Student: A tryptophan sits among tyrosines and phenylalanines at this site on a bacterial peptidyl-prolyl cis-trans isomerase, and the design facing it is a 64-residue minibinder.

The target sequence is: MKKIFFCLTLTLATLLTGCGGGSNNTPSGPTLLQTTDTLVGTGASAVAGNTLTVNYTGWLYDATAAQNHGKQFDSSVGRAPFSFKLGAGQVIAGWDQGMVGMKVGGKRTLIIPSALGYGSSGAGGGLIPPNAALVFDVELIAIQ

The starting binder is: SMNPEEAEEFIREMLKFNAKEFREELRGRRFSDEELREINSRIFPFFSEKMHEYLLEYVKRELQ

The two are predicted to dock like this:
């Protein structure tokens, strides 16, 4: 009888139980800032007070979309890279918190809860709806 | 904490890239504060709320 095969199947099923627990019928957005280095850079590491030069693309968060990329609302692609002072409140809090420790040449995905984005107010006359979480892919070009 | 001079310099640097399009959208009429906030938030959706306050005042003073 196939009892050895059944035990192996049980082990594989245990390893496959890590699926996201999105409730039935009620998708939920992130509640905490999440950062994932998709490429670790080899250069200097960013700290508050540095001026960072970045390329970025931003989407509304969509739990059902690949890489959580909902509607794209902005990108530096096709324009000059963007520079800002890290930790200075020039940009949304998810950027100021999420880019600390990036290394030059690196790429990082930021999943930003609405509290670290635009909260209940939203932005851009509905471009970013109230309570929208955001996803940014960021490349750190330089630190000044 | 960001001082007003740093905020204004940051705004001037950002507008170098979009100055023509931004200027063209704002020419030809005056916009209300609410209309300006909507325009500004569309062009710079990643600015902080405080930076949007500085941008609104800059646009009203320099571009309206």

How are its variants compared?

Tutor: Structures and changes in binding come from a prediction model and its scoring of the interface, not from experiments. Each step alters the best design so far, the incumbent, and is judged against it.

Student: The first step changes binder glutamate 38 to phenylalanine and serine 48 to methionine. What do the original residues do?

Tutor: Glu38, in helix 2, rests on target Gly125, while Ser48, in the following loop, touches target Val91 and hydrogen-bonds to the backbones of Gly89 and Gln90. The variant is inferior by the score, and the model cannot place it reliably. Losing the serine hydroxyl may matter, but either substitution could be responsible.

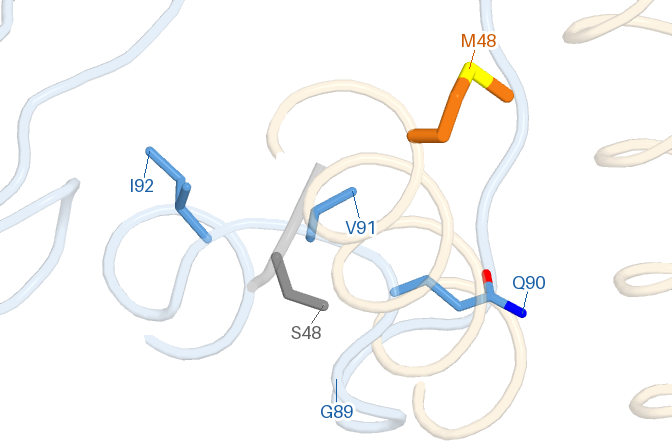
Serine 48 (gray) to methionine (orange), overlaid on the earlier pose, with target Gly89, Gln90, Val91 and Ile92 in blue. Dashes in these pictures mark polar contacts in a single prediction; the description keeps to bonds found in a majority of the models.

Student: What about phenylalanine 17 to leucine, in the binder's first helix?

Tutor: Phe17 lies against target Ala80. The score is about level, so the incumbent stays. Leucine only grazes target Ala80 and Pro81, which suggests that the ring adds little here.

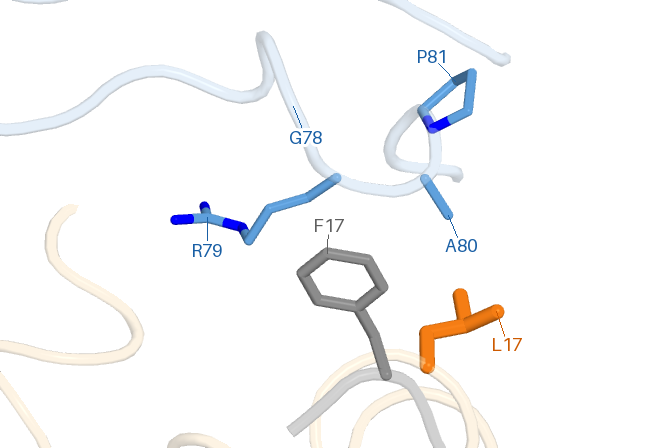
Phenylalanine 17 to leucine, beside target Arg79, Ala80 and Pro81.

Student: And proline 45 to isoleucine, in the binder's loop?

Tutor: Pro45 sits against target Phe73 and Asp74, and its backbone hydrogen-bonds to Tyr118. Isoleucine is inferior by the score and leaves the pose uncertain. Proline's ring restricts the backbone, and it may hold the loop in a shape that a branched side chain cannot.

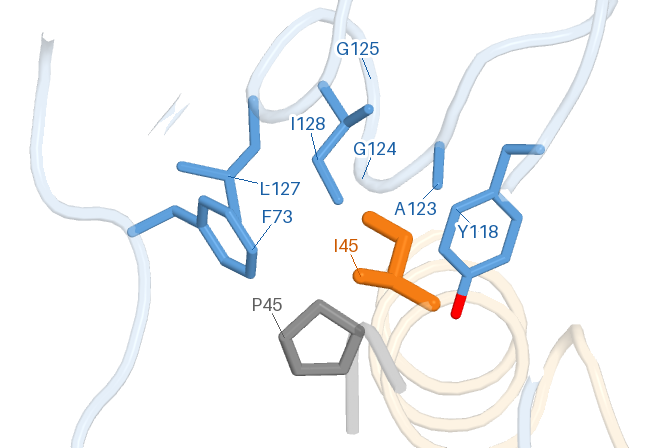
Proline 45 to isoleucine, overlaid on the earlier pose near target Phe73, Tyr118 and Ile128.

Student: Suppose binder phenylalanine 17 goes to methionine and phenylalanine 46 to glutamine.

Tutor: Phe17 contacts target Ala80. Phe46, in the loop, nestles among target Tyr56, Phe82 and Trp95, with a backbone hydrogen bond to Ile92. This pair is superior by the score and becomes the incumbent. Both new residues keep those contacts, Gln46 adds a hydrogen bond to target Tyr56, and binder Phe47 now reaches target Phe82. An aromatic pocket can still offer a polar partner, here a tyrosine hydroxyl. Satisfying it plausibly helps, although the two substitutions are not tested separately.

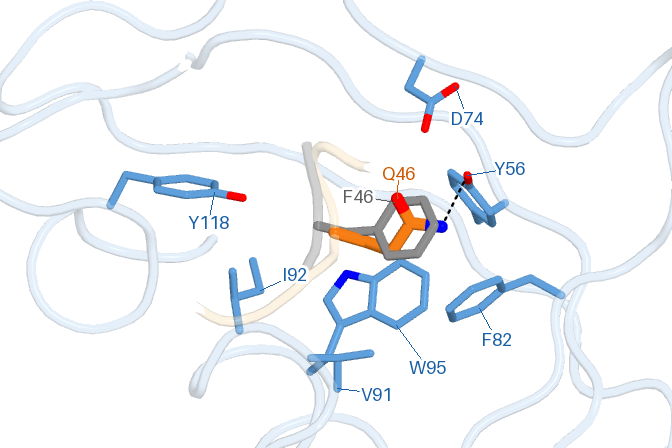
Phenylalanine 46 to glutamine, among target Tyr56, Phe82, Ile92 and Trp95.

Student: How does glutamate 49 to serine fare, in the binder's third helix?

Tutor: Glu49 has no consistent contact with the target in this incumbent. By the score, serine is far inferior, and no dependable complex emerges. The contacts do not explain this; perhaps glutamate supports the start of the helix.

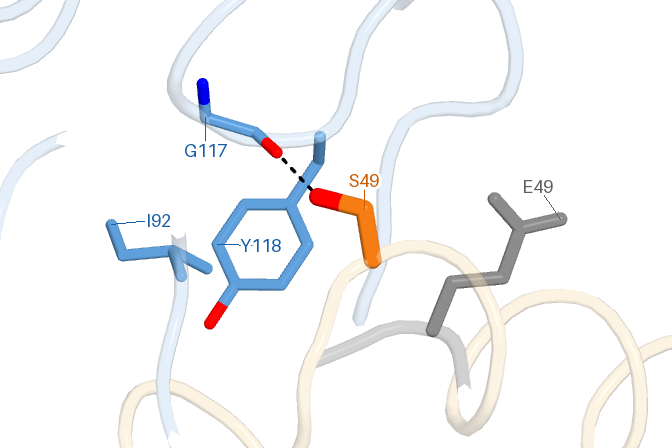
Glutamate 49 to serine, with target Ile92, Gly117 and Tyr118.

Student: What happens with isoleucine 43 to asparagine, in the binder's second helix?

Tutor: Ile43 just brushes target Asp74. The substitution proves superior by the score and is carried forward. Asn43 makes no lasting target contact, and a hydrogen bond from binder Asn18 to target Arg79 disappears, so the interface offers no evident reason for the gain.

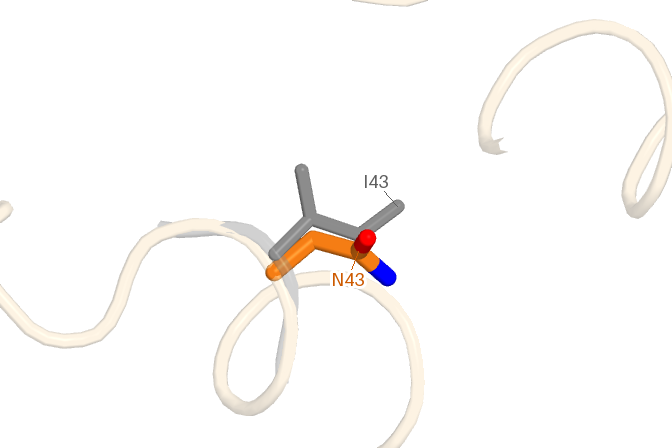
Isoleucine 43 to asparagine, with no target residue near enough to be drawn.

Student: Back in the binder's loop, what about phenylalanine 47 to leucine?

Tutor: Phe47 leans on target Phe82 and hydrogen-bonds through its backbone to Tyr118. Leucine is superior by the score, so it joins Met17, Asn43 and Gln46 in the incumbent. It preserves both interactions. A smaller hydrophobic side chain may fit more easily, though unchanged contacts cannot confirm that.

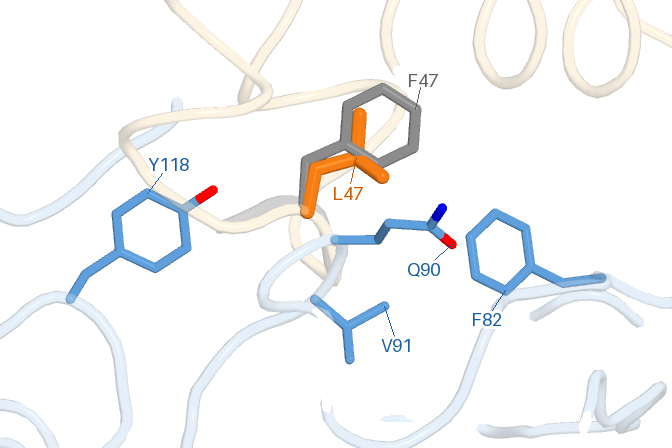
Phenylalanine 47 to leucine, near target Phe82, Gln90, Val91 and Tyr118.

Student: The next step takes binder glutamate 38 to isoleucine. How does it compare?

Tutor: Glu38 still rests on target Gly125. Made alone, this substitution is far inferior by the score. The model finds no trustworthy placement, so there are no new contacts to explain the drop.

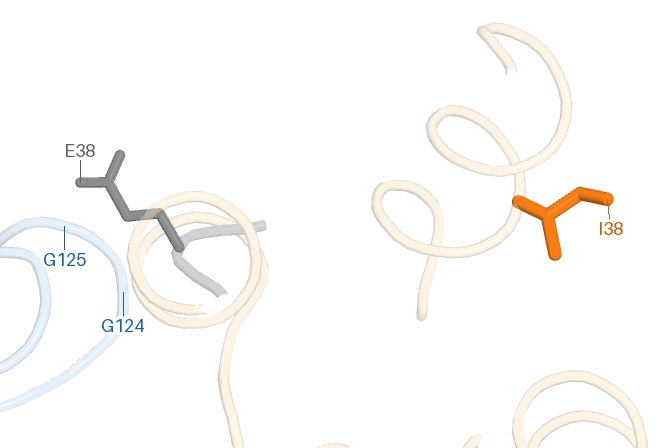
Glutamate 38 to isoleucine, overlaid on the earlier pose beside target Gly124 and Gly125.

Student: What if glutamate 38 to isoleucine comes with alanine 19 to glycine in the binder?

Tutor: Ala19, in helix 1, has no regular target partner, whereas Glu38 has target Gly125. The result is again far inferior by the score, with an unresolved pose. Adding glycine is evidently not enough to make isoleucine acceptable.

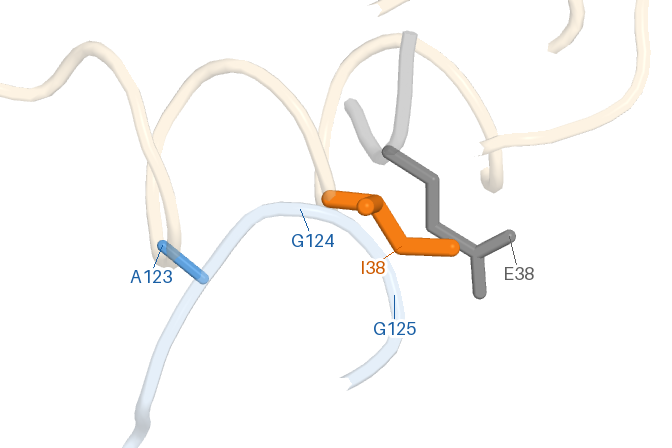
Glutamate 38 to isoleucine, overlaid on the earlier pose with target Ala123, Gly124 and Gly125.

Student: And serine 41 to asparagine, further along the binder's second helix?

Tutor: Ser41 touches target Ala123 and hydrogen-bonds to the backbone of Gly124. Asparagine comes out inferior by the score. It keeps the Ala123 contact but loses the hydrogen bond, and packing also goes between binder Arg42 and target Leu127, and between binder His52 and target Tyr118. The short hydroxyl probably lets the helix approach this target loop more closely than an amide does.

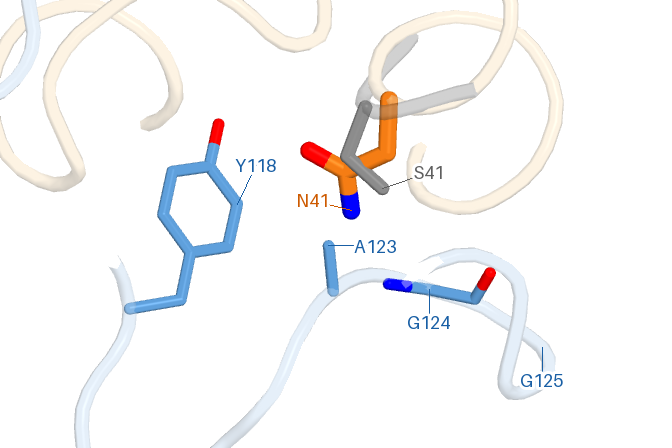
Serine 41 to asparagine, near target Tyr118, Ala123, Gly124 and Gly125.

Student: What does histidine 52 to leucine do, in the binder's third helix?

Tutor: His52 both presses against target Tyr118 and hydrogen-bonds to it. The two designs are roughly equal by the score, and histidine stays. Leucine retains only the packing, so the hydrogen bond may be dispensable, or offset by a more hydrophobic contact.

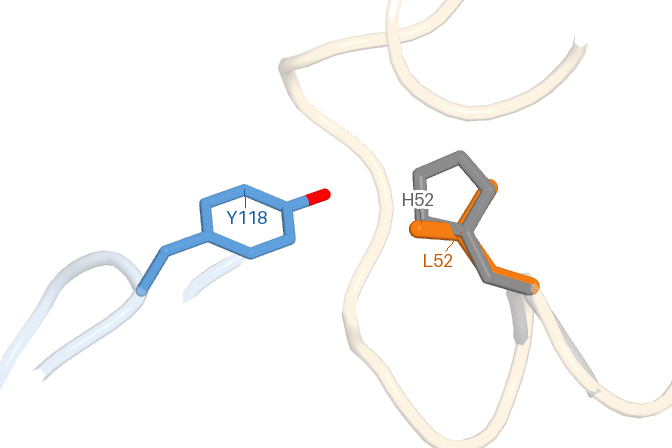
Histidine 52 to leucine, beside target Tyr118.

Student: Now the binder combines alanine 19 to glycine, glutamate 38 to isoleucine and glutamate 49 to serine. What follows?

Tutor: Ala19 lacks a stable contact, Glu38 meets target Gly125, and Glu49 now skims target Tyr118 and Ser121. The combination is far inferior by the score and cannot be positioned with confidence. It joins changes that have already fared poorly, and they show no sign of compensating for one another.

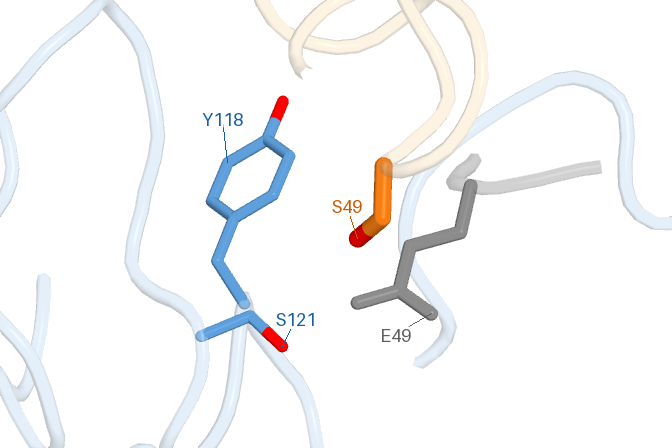
Glutamate 49 to serine, with target Tyr118 and Ser121.

Student: How about arginine 42 to tyrosine, in the binder's second helix?

Tutor: Arg42 lies along target Leu127. Tyrosine is inferior by the score, by a wide margin, and gives no reliable pose. Arginine's long, flexible chain may adapt to the leucine where a rigid ring cannot, though the lost charge could also matter.

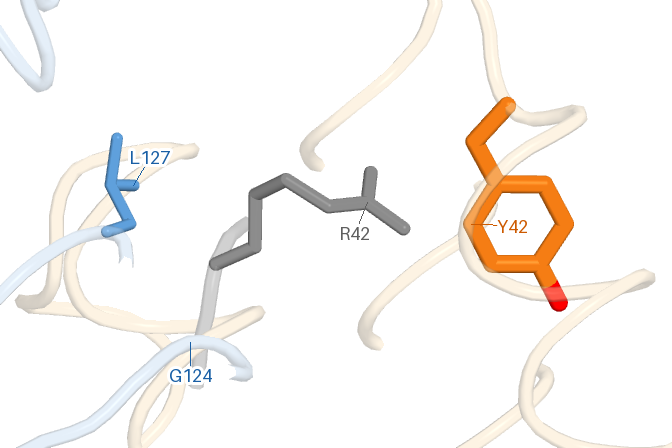
Arginine 42 to tyrosine, overlaid on the earlier pose near target Gly124 and Leu127.

Student: And binder methionine 17 to tyrosine?

Tutor: Met17 rests against target Ala80. The score is essentially unchanged, so methionine remains. Tyrosine makes only glancing contact with that alanine, again suggesting that a large ring has little to gain here.

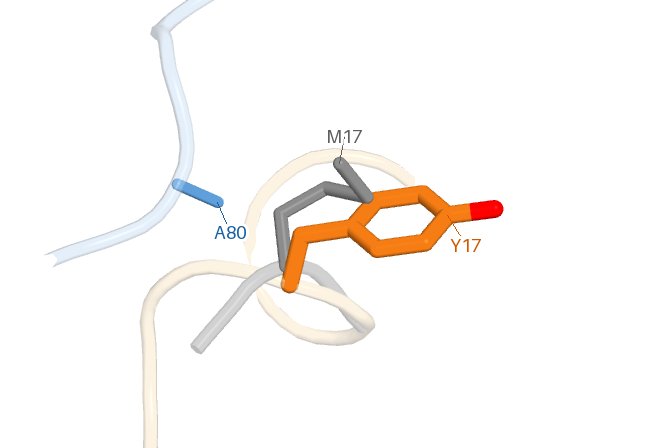
Methionine 17 to tyrosine, beside target Ala80.

Student: What comes of changing binder methionine 17 to valine, alanine 19 to glycine and glutamate 38 to isoleucine together?

Tutor: Beforehand, Met17 contacts target Ala80, Ala19 has no steady partner, and Glu38 contacts target Gly125. This variant is superior by the score, and all three substitutions enter the incumbent. Val17 lightly touches target Ala80 and Pro81, Gly19 remains without a partner, and Ile38 covers target Gly124 and Gly125. Binder Asn18 gains a hydrogen bond to the backbone of target Pro81, while binder Leu47 loses its contact with target Phe82.

Valine is the only difference from the far inferior variant with Gly19 and Ile38, so it is decisive in this combination, although it is never tried alone. A shorter side chain may let helix 1 settle differently, allowing isoleucine to lie on the backbone that the target's glycines leave exposed.

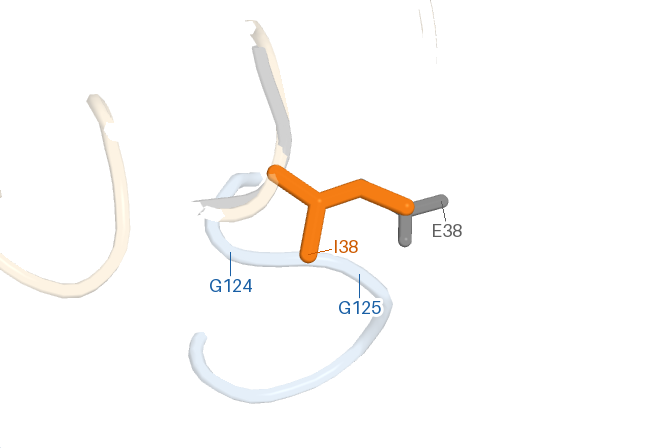
Glutamate 38 to isoleucine, with target Gly124 and Gly125.

Student: Consider binder arginine 42 to leucine, glutamine 46 to methionine and leucine 47 to glutamine. How does that step go?

Tutor: Arg42 touches target Leu127. Gln46 sits against target Phe82 and Trp95, hydrogen-bonding to Tyr56 and, through the backbone, to Ile92. The backbone of Leu47 bonds to target Tyr118. By the score the variant is far inferior, and its placement is uncertain. Methionine cannot reproduce the amide's hydrogen bonding, and glutamine makes position 47 polar, but the loss cannot be assigned to any one of the three substitutions.

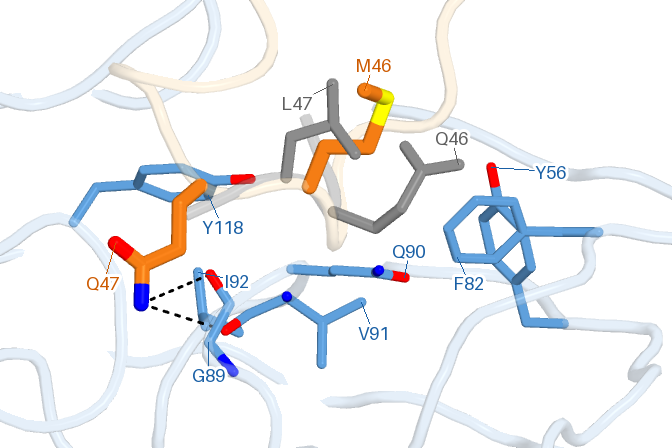
Glutamine 46 to methionine and leucine 47 to glutamine, near target Tyr56, Phe82, Ile92 and Tyr118.

Student: What about binder valine 17 to glutamate, glutamine 46 to proline and glutamate 49 to serine?

Tutor: Val17 grazes target Ala80 and Pro81, Gln46 holds the pocket contacts just described, and Glu49 now rests on target Tyr118. The set is inferior by the score, so the incumbent stands. Pro46 touches target Tyr56 and Trp95 and keeps the backbone bond to Ile92, but loses the Tyr56 hydrogen bond and the Phe82 contact. Glu17 scarcely reaches target Ala80, and Ser49 only brushes target Tyr118. The pocket losses are a plausible cause, though the other substitutions may contribute.

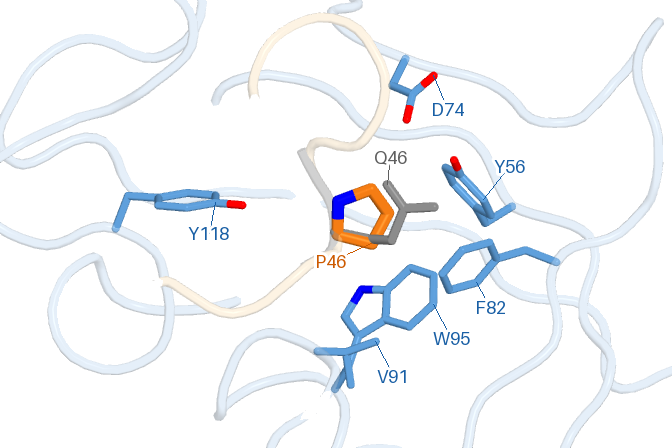
Glutamine 46 to proline, among target Tyr56, Phe82, Trp95 and Tyr118.

Student: Which design is best overall?

Tutor: The one carrying Val17, Gly19, Ile38, Asn43, Gln46 and Leu47. It is far superior to the start by the score, and its interface is predicted with confidence.

Its sequence is: SMNPEEAEEFIREMLKVNGKEFREELRGRRFSDEELRIINSRNFPQLSEKMHEYLLEYVKRELQ

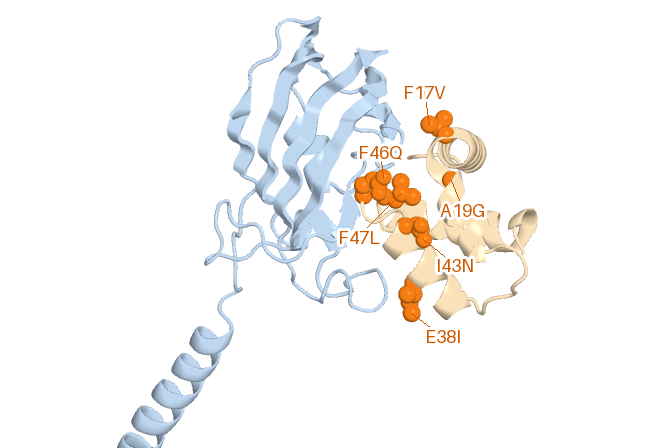
The whole final complex, with the target pale blue, the binder pale orange and side chains that differ from the start as orange spheres.

Student: So what does this target want from a binder?

Tutor: The predictions favor a loop at binder positions 45 to 48 whose backbone hydrogen-bonds to target Gln90, Ile92 and Tyr118. They prefer proline to isoleucine at 45, and leucine to phenylalanine at 47. Glutamine at 46, reaching target Tyr56 beside Trp95, and serine at 48, reaching target Gly89, also appear favored, though that evidence comes from combined substitutions.

Around the loop, binder Phe10 and Met14 cover target Phe82, and binder Met2 and Met51 meet target Gln90, but none of these is varied. Helix 2 does best with a small hydroxyl at 41, arginine at 42 and asparagine at 43. Beside target Tyr118, the predictions favor glutamate at binder position 49 and accept histidine or leucine at 52.

In the binder, they argue against asparagine at 41, tyrosine at 42 and serine at 49. Position 17 tolerates several uncharged side chains, while isoleucine at 38 is favored only in the company of Val17 and Gly19, so those three are best kept together.